# Reading an antibody interface, swap by swap

The target is an N-acetyltransferase from Geodermatophilaceae: MRGVRGRRLPLRGAAGGHALGPGAGARAAGRSDPGPRRLVVTGPRLRVPTAADADRWSELFDDAAVMRFIGSGEVRDRPYYAGLVQRQQELAGATGLCLFSVVVDGEVVGFAGIHPWSHPWGPTGSLEAGWRLGRRFWGRGLATAAARAAVGLARERGVDRLVSMVHAENAASAAVARRLGMTPSALHRSPDGAPVQEFGLLLG

The starting binder is an antibody Fv, with heavy and light variable domains: VH: EVQLLESGGGLVQPGGSLRLSCAASGFTFERAGTSWVRQAPGKGLEWVSAILPDGSKTYYADSVKGRFTISRDNSKNTLYLQMNSLRAEDTAVYYCAKSDIRGTYWGQGTLVTVSS VL: DIQMTQSPSSLSASVGDRVTITCRASQSVEIYLNWYQQKPGKAPKLLIYAAKNLQSGVPSRFSGSGSGTDFTLTISSLQPEDFATYYCQQLYSARSLTFGQGTKVEIK

Here is the predicted structure of the unmutated complex.
């Protein structure tokens, strides 16, 4: 595990076990995939993760660079992702929103979605937009496209505001947030002292 | 606009069966969790059953386990509740529900009366 | 399963009174708690979603607060049309989408 410091995660809110914000996969927000000149470019598809996706998420995020700004930077094991996927299925069934698997050309490349900020620090009770892609999918604009799709699903459900909590040093994720039209607001300190920038978005 | 139209209620004797249907429109049905909620005369709201968007898992209140079966047909945008071994205490208005972060959207309900 | 316990079961109050209704979950439901108003013979109407967000068209005298296990619905100045039964519902998991038992508010 690369770059991990301290016992508690220095990153935004990961102590709660939430799959918060993008890993280093936010680098992917730097490019779009324009395709042929006249083609209507459809973004990546979002779907509720299946039980099989737990193996795929575990593989995609078995990478210290992806996890660098997530909690302690700790790479998590397969049982962790099995539990996370099950939680997302239950949340989708209850609310229509979760961390969705991001599918590109029939392949799961990460997740993006809407989940609560349930930590006692920061904007407790707010809904957070988050994204995380496997490292090999960075630099293609996929994080921004997936996050836009997730915001669209939240808008369809009548959500009126979202936040994204981004480690202050995670410039790639901050760029994704800005491309979504989010604006910075409060600056927070995690329990471990990490600086975390809140971004806000009002939905129509 | 979200619409949920329940049907199949009626009068049935104890031990009998009914199947409720719910036609859904105005949202992407296969992405929504759906459920049945009932309310007995003069009583509170009681969650009865839920089913995941893809139909892969079903959940039941203890009071109906083994007697009721929830199902969905995503190709027809329809939710079902098969009710067997009905009892007098199952008498209620049954609501089809779509659960959403902005709350439960419900139909107008269909009355089930279980009486000899 | 997550049990939802409302308090009180019923209350009587005068027009203009501040009314407070509480809902306690047997385990954390984070922010996934809704409040509904139901009048006799009608389907429930959403008042508050995600613990604190006022639904469009609901008067500002209604407010919600709380997270985790303890939640409150407040009516700051009770009006004659607020005579109804109020329910909380947790939407934490599709495994169980349980309601509180209800609080009947009677206006004198």
């Amino acid at each position: 595990m690369r770059g991990v410091r301290g016992r508690r995660l220095p990153l935004r809110g990961a102590a709660g076990g939430h799959a918060l914000g993008p890993g280093a996969g936010a680098r992917a927000a730097g490019r779009s995939d324009p395709g042929p000149r006249r083609l209507v470019v459809t973004g990546p598809r979002l779907r509720v993760p299946t039980a099989a996706d737990a193996d795929r998420w575990s593989e995609l995020f078995d990478d210290a660079a992806v996890m660098r700004f997530i909690g302690s930077g700790e790479v998590r094991d397969r049982p962790y992702y099995a539990g996370l996927v099950q939680r997302q299925q239950e949340l989708a069934g209850a609310t229509g929103l979760c961390l969705f698997s991001v599918v590109v050309d029939g392949e799961v490349v990460g997740f993006a979605g809407i989940h609560p900020w349930s930590h006692p620090w920061g904007p407790t009770g707010s809904l957070e937009a988050g994204w995380r892609l496997g490292r090999r999918f960075w630099g293609r604009g996929l994080a921004t496209a997936a996050a836009r799709a997730a915001v669209g699903l939240a808008r369809e459900r009548g959500v009126d505001r979202l936040v994204s909590m981004v480690h202050a040093e995670n410039a790639a994720s901050a760029a994704v947030a800005r491309r979504l039209g989010m604006t910075p607001s409060a600056l927070h300190r995690s329990p471990d002292g990490a600086p975390v920038q809140e971004f806000g978005l009002l939905l129509g | 606009e979200v619409q949920l139209l329940e049907s199949g209620g009626g009068l049935v004797q104890p031990g009998g069966s009914l199947r409720l249907s719910c036609a859904a429109s105005g949202f992407t049905f296969e992405r929504a969790g759906t459920s049945w909620v009932r309310q007995a005369p003069g009583k509170g709201l009681e969650w009865v059953s839920a089913i995941l968007p893809d139909g892969s898992k079903t959940y039941y209140a203890d009071s109906v386990k083994g007697r009721f079966t929830i199902s969905r047909d995503n190709s027809k945008n329809t939710l079902y509740l098969q009710m067997n071994s009905l009892r007098a205490e199952d008498t209620a208005v049954y609501y089809c529900a779509k659960s959403d972060i902005r709350g439960t959207y419900w139909g107008q309900g269909t009355l089930v009366t279980v009486s000899s | 399963d997550i049990q939802m316990t409302q308090s009180p079961s019923s209350l009587s109050a005068s027009v203009g009174d501040r009314v407070t209704i509480t809902c306690r979950a047997s385990q954390s439901v984070e922010i996934y708690l809704n409040w509904y108003q139901q009048k006799p013979g009608k389907a429930p109407k959403l008042l508050i979603y995600a613990a604190k967000n006022l639904q469009s068209g609901v008067p500002s005298r209604f407010s919600g607060s709380g997270s985790g296990t303890d939640f409150t619905l407040t009516i700051s100045s009770l009006q004659p049309e607020d005579f109804a039964t109020y329910y909380c519902q947790q939407l934490y998991s599709a495994r169980s989408l349980t309601f509180g038992q209800g609080t009947k508010v009677e206006i004198k």

The site spans the target's helical stretch from Gln86 to Thr95, helical residues Leu153, Glu156 and Arg157, and nearby loops. Numbering runs sequentially along each chain. Residues marked heavy or light are the binder's; all others are the target's. Every structure and every gain, loss or tie here is computed, not measured.

## Heavy isoleucine 101 to proline

Problem: How does proline fare in CDR-H3?

Solution: The mutant ranks worse than the start. Isoleucine packs against Thr95, Leu97 and Leu127 and makes a backbone hydrogen bond with Thr95. Proline touches Leu97 and Arg157 but loses that bond, plausibly because it has no backbone NH.

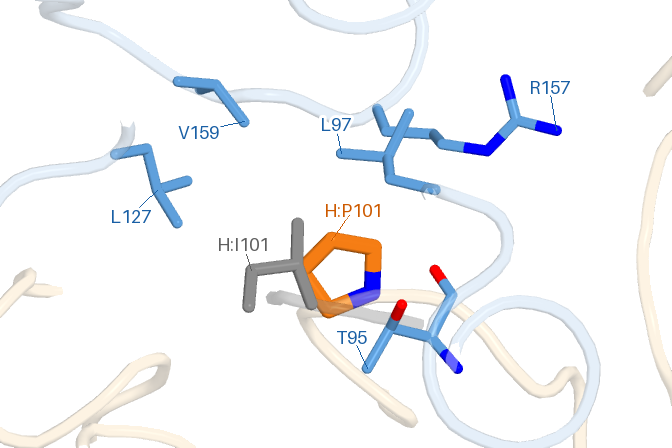
Heavy isoleucine 101 (old, gray) to proline (new, orange), with the target's Thr95, Leu97 and Leu127 in blue. These views use one predicted model apiece and draw its polar contacts as dashes; only those that persist from model to model count as bonds in the text.

## Light tyrosine 32 to asparagine

Problem: What does a small amide do in CDR-L1?

Solution: It is predicted to bind worse. Tyrosine rests against Leu91, Thr95 and Pro116, whereas asparagine only grazes Arg87 and Pro116. This patch seems to need a broad side chain.

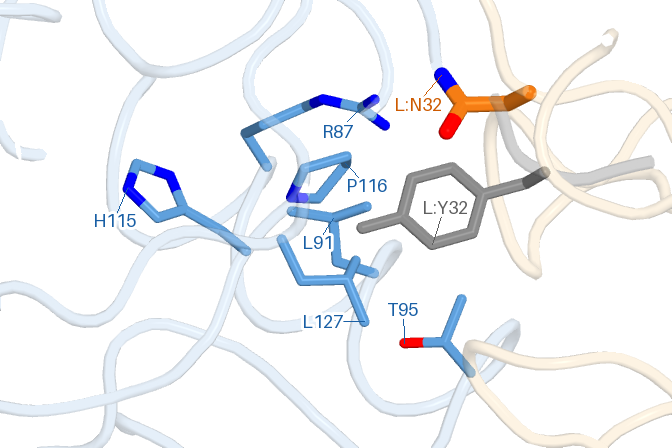
Light tyrosine 32 to asparagine, near Leu91, Thr95 and Pro116.

## Light arginine 95 to leucine

Problem: What follows from removing this CDR-L3 charge?

Solution: The mutant ranks far worse. Leucine still touches Glu90 but cannot replace arginine's salt bridge to it, probably the main cost. Light Glu30 also loses its bridge to Arg87.

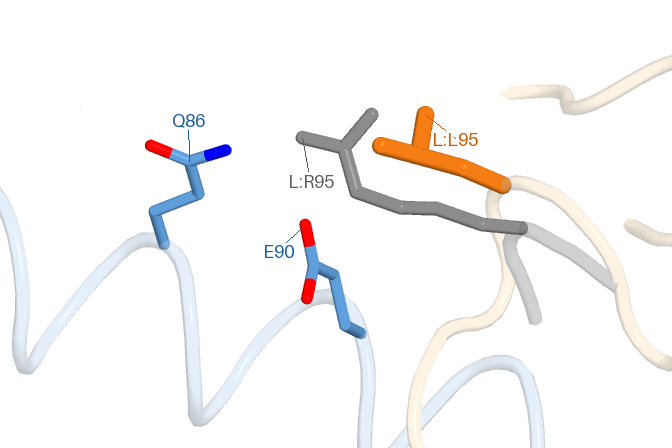
Light arginine 95 to leucine, beside Glu90.

## Heavy arginine 31 to glycine

Problem: Does this CDR-H1 side chain matter?

Solution: The mutant ranks about the same, so the start remains the running best. Arginine only brushes Gly96, Leu153 and Arg157, and glycine hydrogen-bonds to Arg157 through its backbone. The side chain appears to contribute little here.

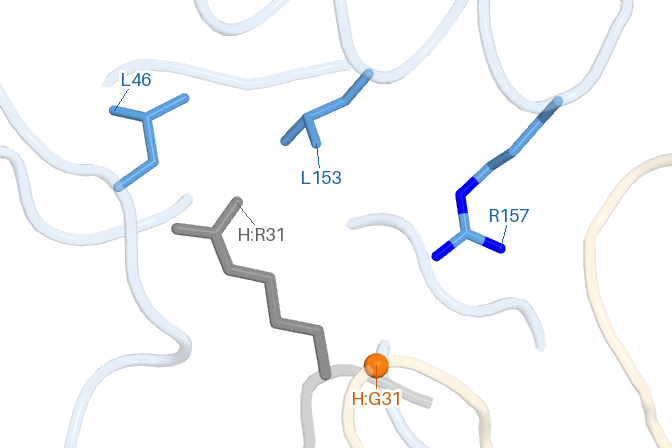
Heavy arginine 31 to glycine, near Leu153 and Arg157.

## Light tyrosine 49 to aspartate

Problem: How does an acid fare at this framework position?

Solution: It is predicted to bind better and becomes the running best. Tyrosine hydrogen-bonds to Asp160, while aspartate makes no stable target contact, so the contacts do not explain the gain.

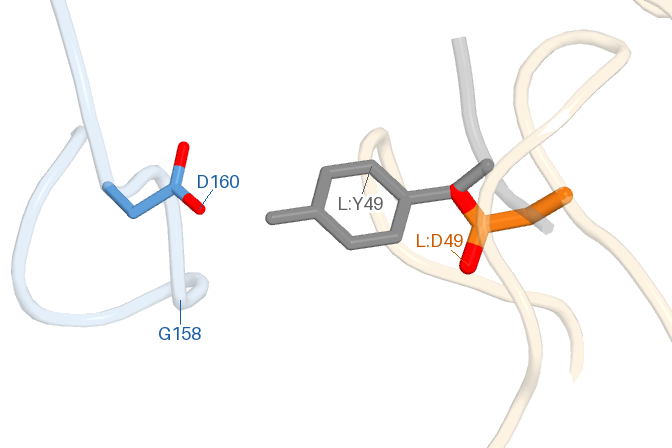
Light tyrosine 49 to aspartate, with Gly158 and Asp160.

## Heavy serine 99 to asparagine

Problem: What does a longer polar group do in CDR-H3?

Solution: The mutant ranks better, and the swap is carried forward. Asparagine keeps serine's packing on Ala94 and adds a hydrogen bond to the Gly93 backbone, likely thanks to its longer reach. Heavy Pro53 also settles against Ala92.

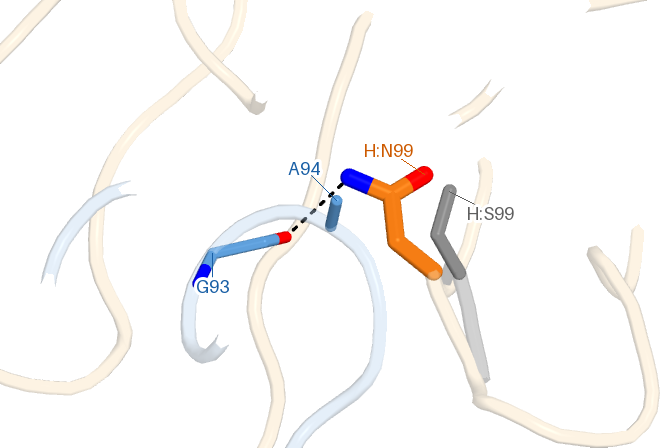
Heavy serine 99 to asparagine, beside Gly93 and Ala94.

## Heavy isoleucine 101 to glutamine

Problem: What happens with a flexible amide here?

Solution: By the model, it is less likely to bind than the running best. Glutamine keeps the Thr95 backbone bond and most of the packing, trading Arg157 for Val159. Taken with proline, this suggests that Leu97 and Leu127 favor an extended, nonpolar neighbor.

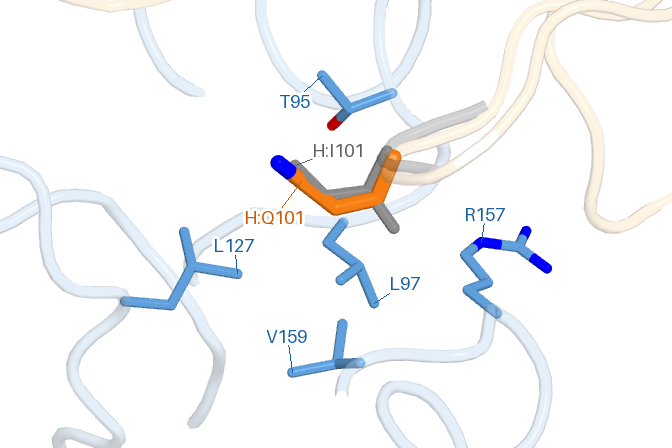
Heavy isoleucine 101 to glutamine, among Thr95, Leu97, Leu127 and Val159.

## Light alanine 94 to leucine

Problem: How does extra bulk affect this CDR-L3 position?

Solution: The mutant ranks far worse. Alanine lies against Glu90 and Gly93, bonding backbone to backbone with Glu90. Leucine adds contact with the target's Ala94 but loses that bond, and light Ser93 loses its own to Glu90. Bulk probably pushes the loop off the helix.

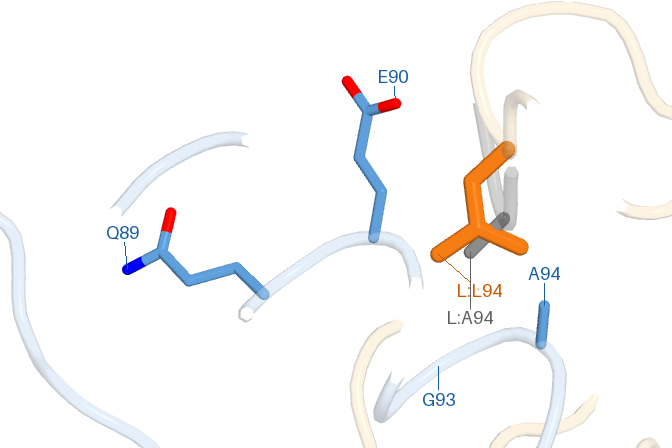
Light alanine 94 to leucine, against the target's Glu90, Gly93 and Ala94.

## Heavy aspartate 100 to leucine

Problem: What if this CDR-H3 acid turns nonpolar?

Solution: Predicted binding is much worse. A salt bridge with Arg157 gives way to simple packing, and heavy Ile101 lets go of Leu97 and Leu127. The charge pair may hold the loop in place.

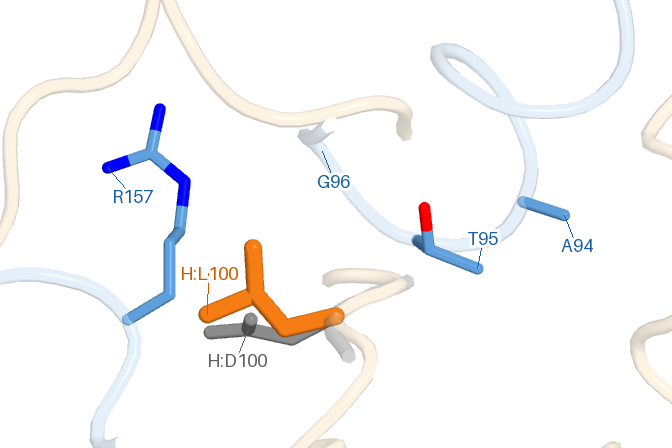
Heavy aspartate 100 to leucine, beside Arg157.

## Light leucine 91 to phenylalanine

Problem: What does an aromatic ring do here in CDR-L3?

Solution: The mutant is more likely to bind, by the model, and becomes the running best. Leucine scarcely reaches Ala94 and Thr95, while phenylalanine packs on Thr95. The ring may fill a gap, although the binder also shifts position.

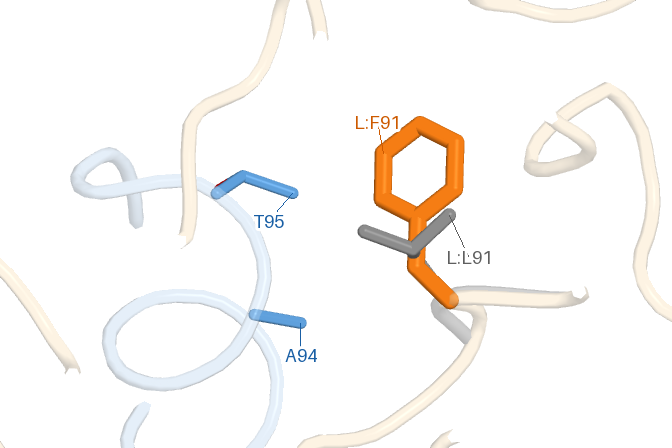
Light leucine 91 to phenylalanine, near Ala94 and Thr95.

## Heavy glycine 33 to asparagine

Problem: What comes of adding this CDR-H1 side chain?

Solution: The mutant ranks far worse. Glycine just skims Ala92 and Gly93. Asparagine hydrogen-bonds to their backbones, but the binder moves, and heavy Leu52 and Pro53 lose their packing on Gln89 and Ala92. There seems to be too little room.

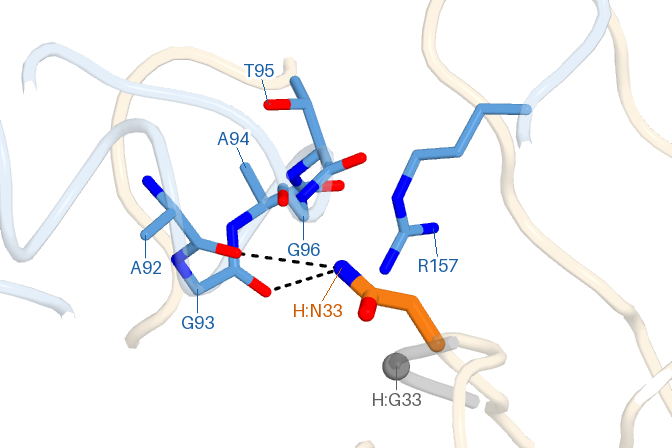
Heavy glycine 33 to asparagine, near Ala92 and Gly93, with the old binder laid onto the new pose.

## Light tyrosine 92 to phenylalanine

Problem: Does this CDR-L3 hydroxyl matter?

Solution: Predicted binding is essentially unchanged, and tyrosine stays. Both rings pack on Arg87, and the hydrogen bond to it comes from the binder's backbone, so the hydroxyl looks dispensable.

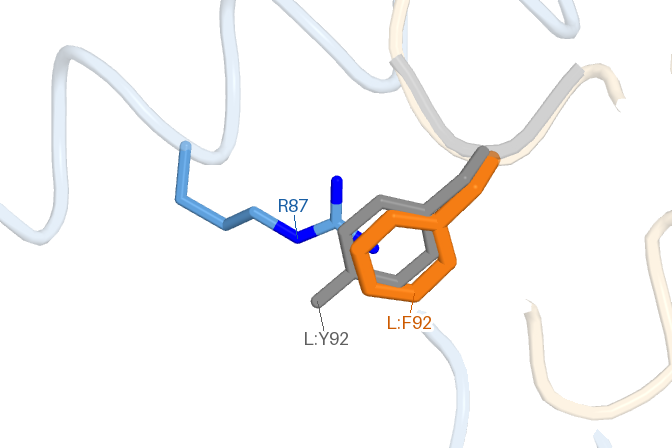
Light tyrosine 92 to phenylalanine, beside Arg87.

## Light tyrosine 92 to glutamate

Problem: How does an acid compare at the same position?

Solution: It ranks worse. Glutamate keeps the backbone bond and forms a salt bridge with Arg87, but gives up the packing. Arg87 apparently gains more from a ring than from an opposite charge here.

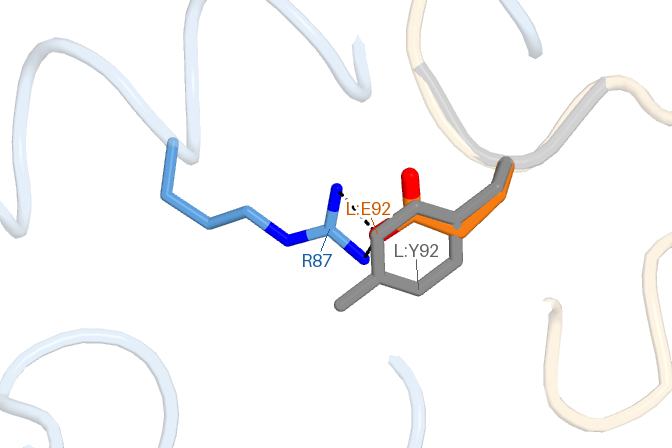
Light tyrosine 92 to glutamate, beside Arg87.

## Heavy arginine 102 to tyrosine

Problem: How does a ring fare at this CDR-H3 position?

Solution: The mutant is predicted to bind worse. Arginine packs on Gly158 and hydrogen-bonds to its backbone. Tyrosine touches Val159 instead and the binder shifts, suggesting that the lost bond helps position it.

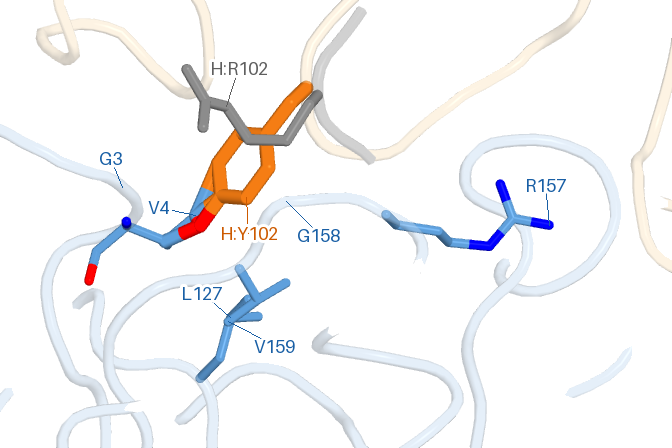
Heavy arginine 102 to tyrosine, near Gly158 and Val159.

## Heavy aspartate 100 to threonine

Problem: What does a neutral polar residue do here?

Solution: It ranks far worse. Aspartate bridges to Arg157 and, in the running best, shares a backbone bond with Ala94. Threonine does neither, hardly meeting Ala94 and Thr95 as the binder moves. As with leucine, the missing charge is the likely cause.

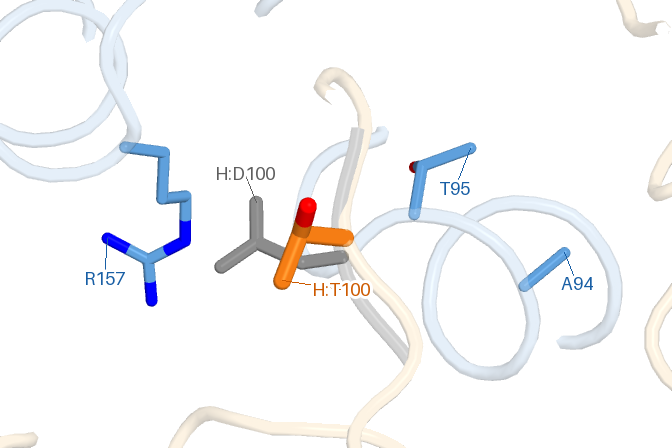
Heavy aspartate 100 to threonine, with Ala94, Thr95 and Arg157.

## Heavy proline 53 to tyrosine

Problem: What does a larger ring do in CDR-H2?

Solution: By the model, the mutant is much less likely to bind. Proline sits on Ala92, whereas tyrosine meets Val48, the binder shifts, and heavy Lys57 loses its packing on Gln89. The ring is probably too large to sit against the helix.

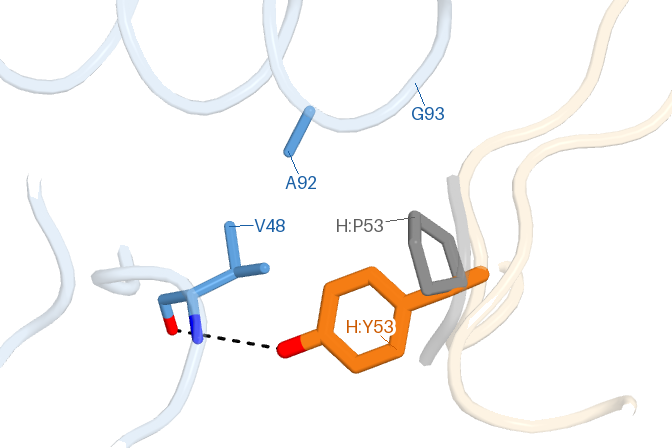
Heavy proline 53 to tyrosine, with Val48 and Ala92.

## Heavy arginine 102 to glutamate

Problem: What does reversing this charge do?

Solution: The mutant ranks worse. Glutamate still packs on Gly158 but, like tyrosine, lacks the bond to its backbone. Arginine's long reach and hydrogen-bond donors seem to suit this spot.

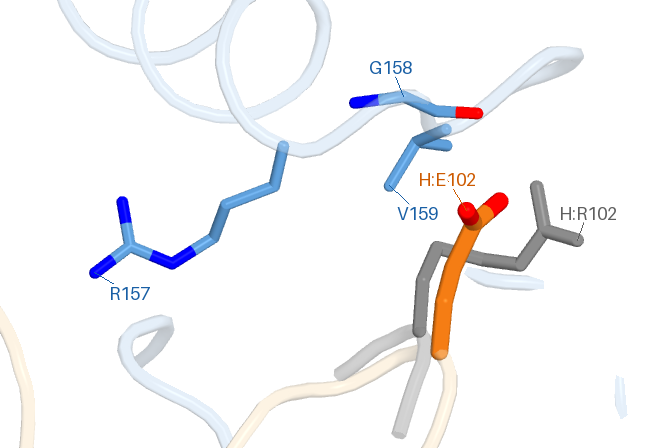
Heavy arginine 102 to glutamate, near Arg157 and Gly158.

## What this target wants

The best design overall carries light tyrosine 49 to aspartate, heavy serine 99 to asparagine and light leucine 91 to phenylalanine. It ranks far better than the start, and its interface is predicted with confidence.

Its sequence is: VH: EVQLLESGGGLVQPGGSLRLSCAASGFTFERAGTSWVRQAPGKGLEWVSAILPDGSKTYYADSVKGRFTISRDNSKNTLYLQMNSLRAEDTAVYYCAKNDIRGTYWGQGTLVTVSS VL: DIQMTQSPSSLSASVGDRVTITCRASQSVEIYLNWYQQKPGKAPKLLIDAAKNLQSGVPSRFSGSGSGTDFTLTISSLQPEDFATYYCQQFYSARSLTFGQGTKVEIK

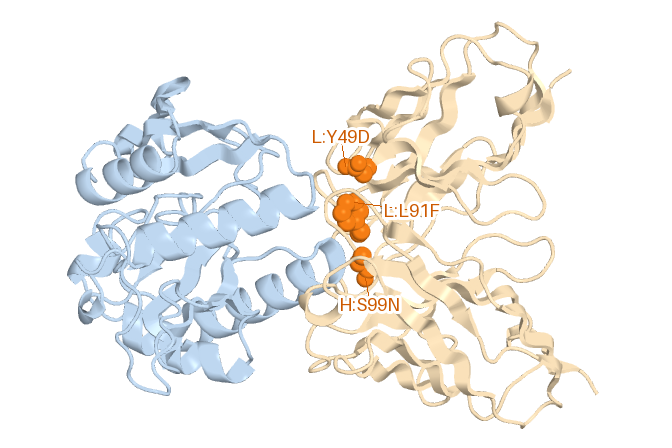
The final complex, with the target pale blue, the binder pale orange and the changed side chains as orange spheres.

The predictions favor a CDR-H3 with asparagine at heavy 99 for the Gly93 backbone, aspartate at heavy 100 for Arg157, nonpolar isoleucine at heavy 101 for Thr95, Leu97 and Leu127, and arginine at heavy 102 for the Gly158 backbone. On the light chain, they favor a positive charge at 95 for Glu90, rings at 32 and 91 against Thr95, and a ring at 92 against Arg87. Aspartate is preferred to tyrosine at light 49, for reasons the contacts leave open.

They disfavor removing the charges paired with Glu90 and Arg157, or adding bulk at heavy 33, heavy 53 and light 94, where the binder lies close to the helix. In these models, a new hydrogen bond or salt bridge does not pay when it costs existing packing.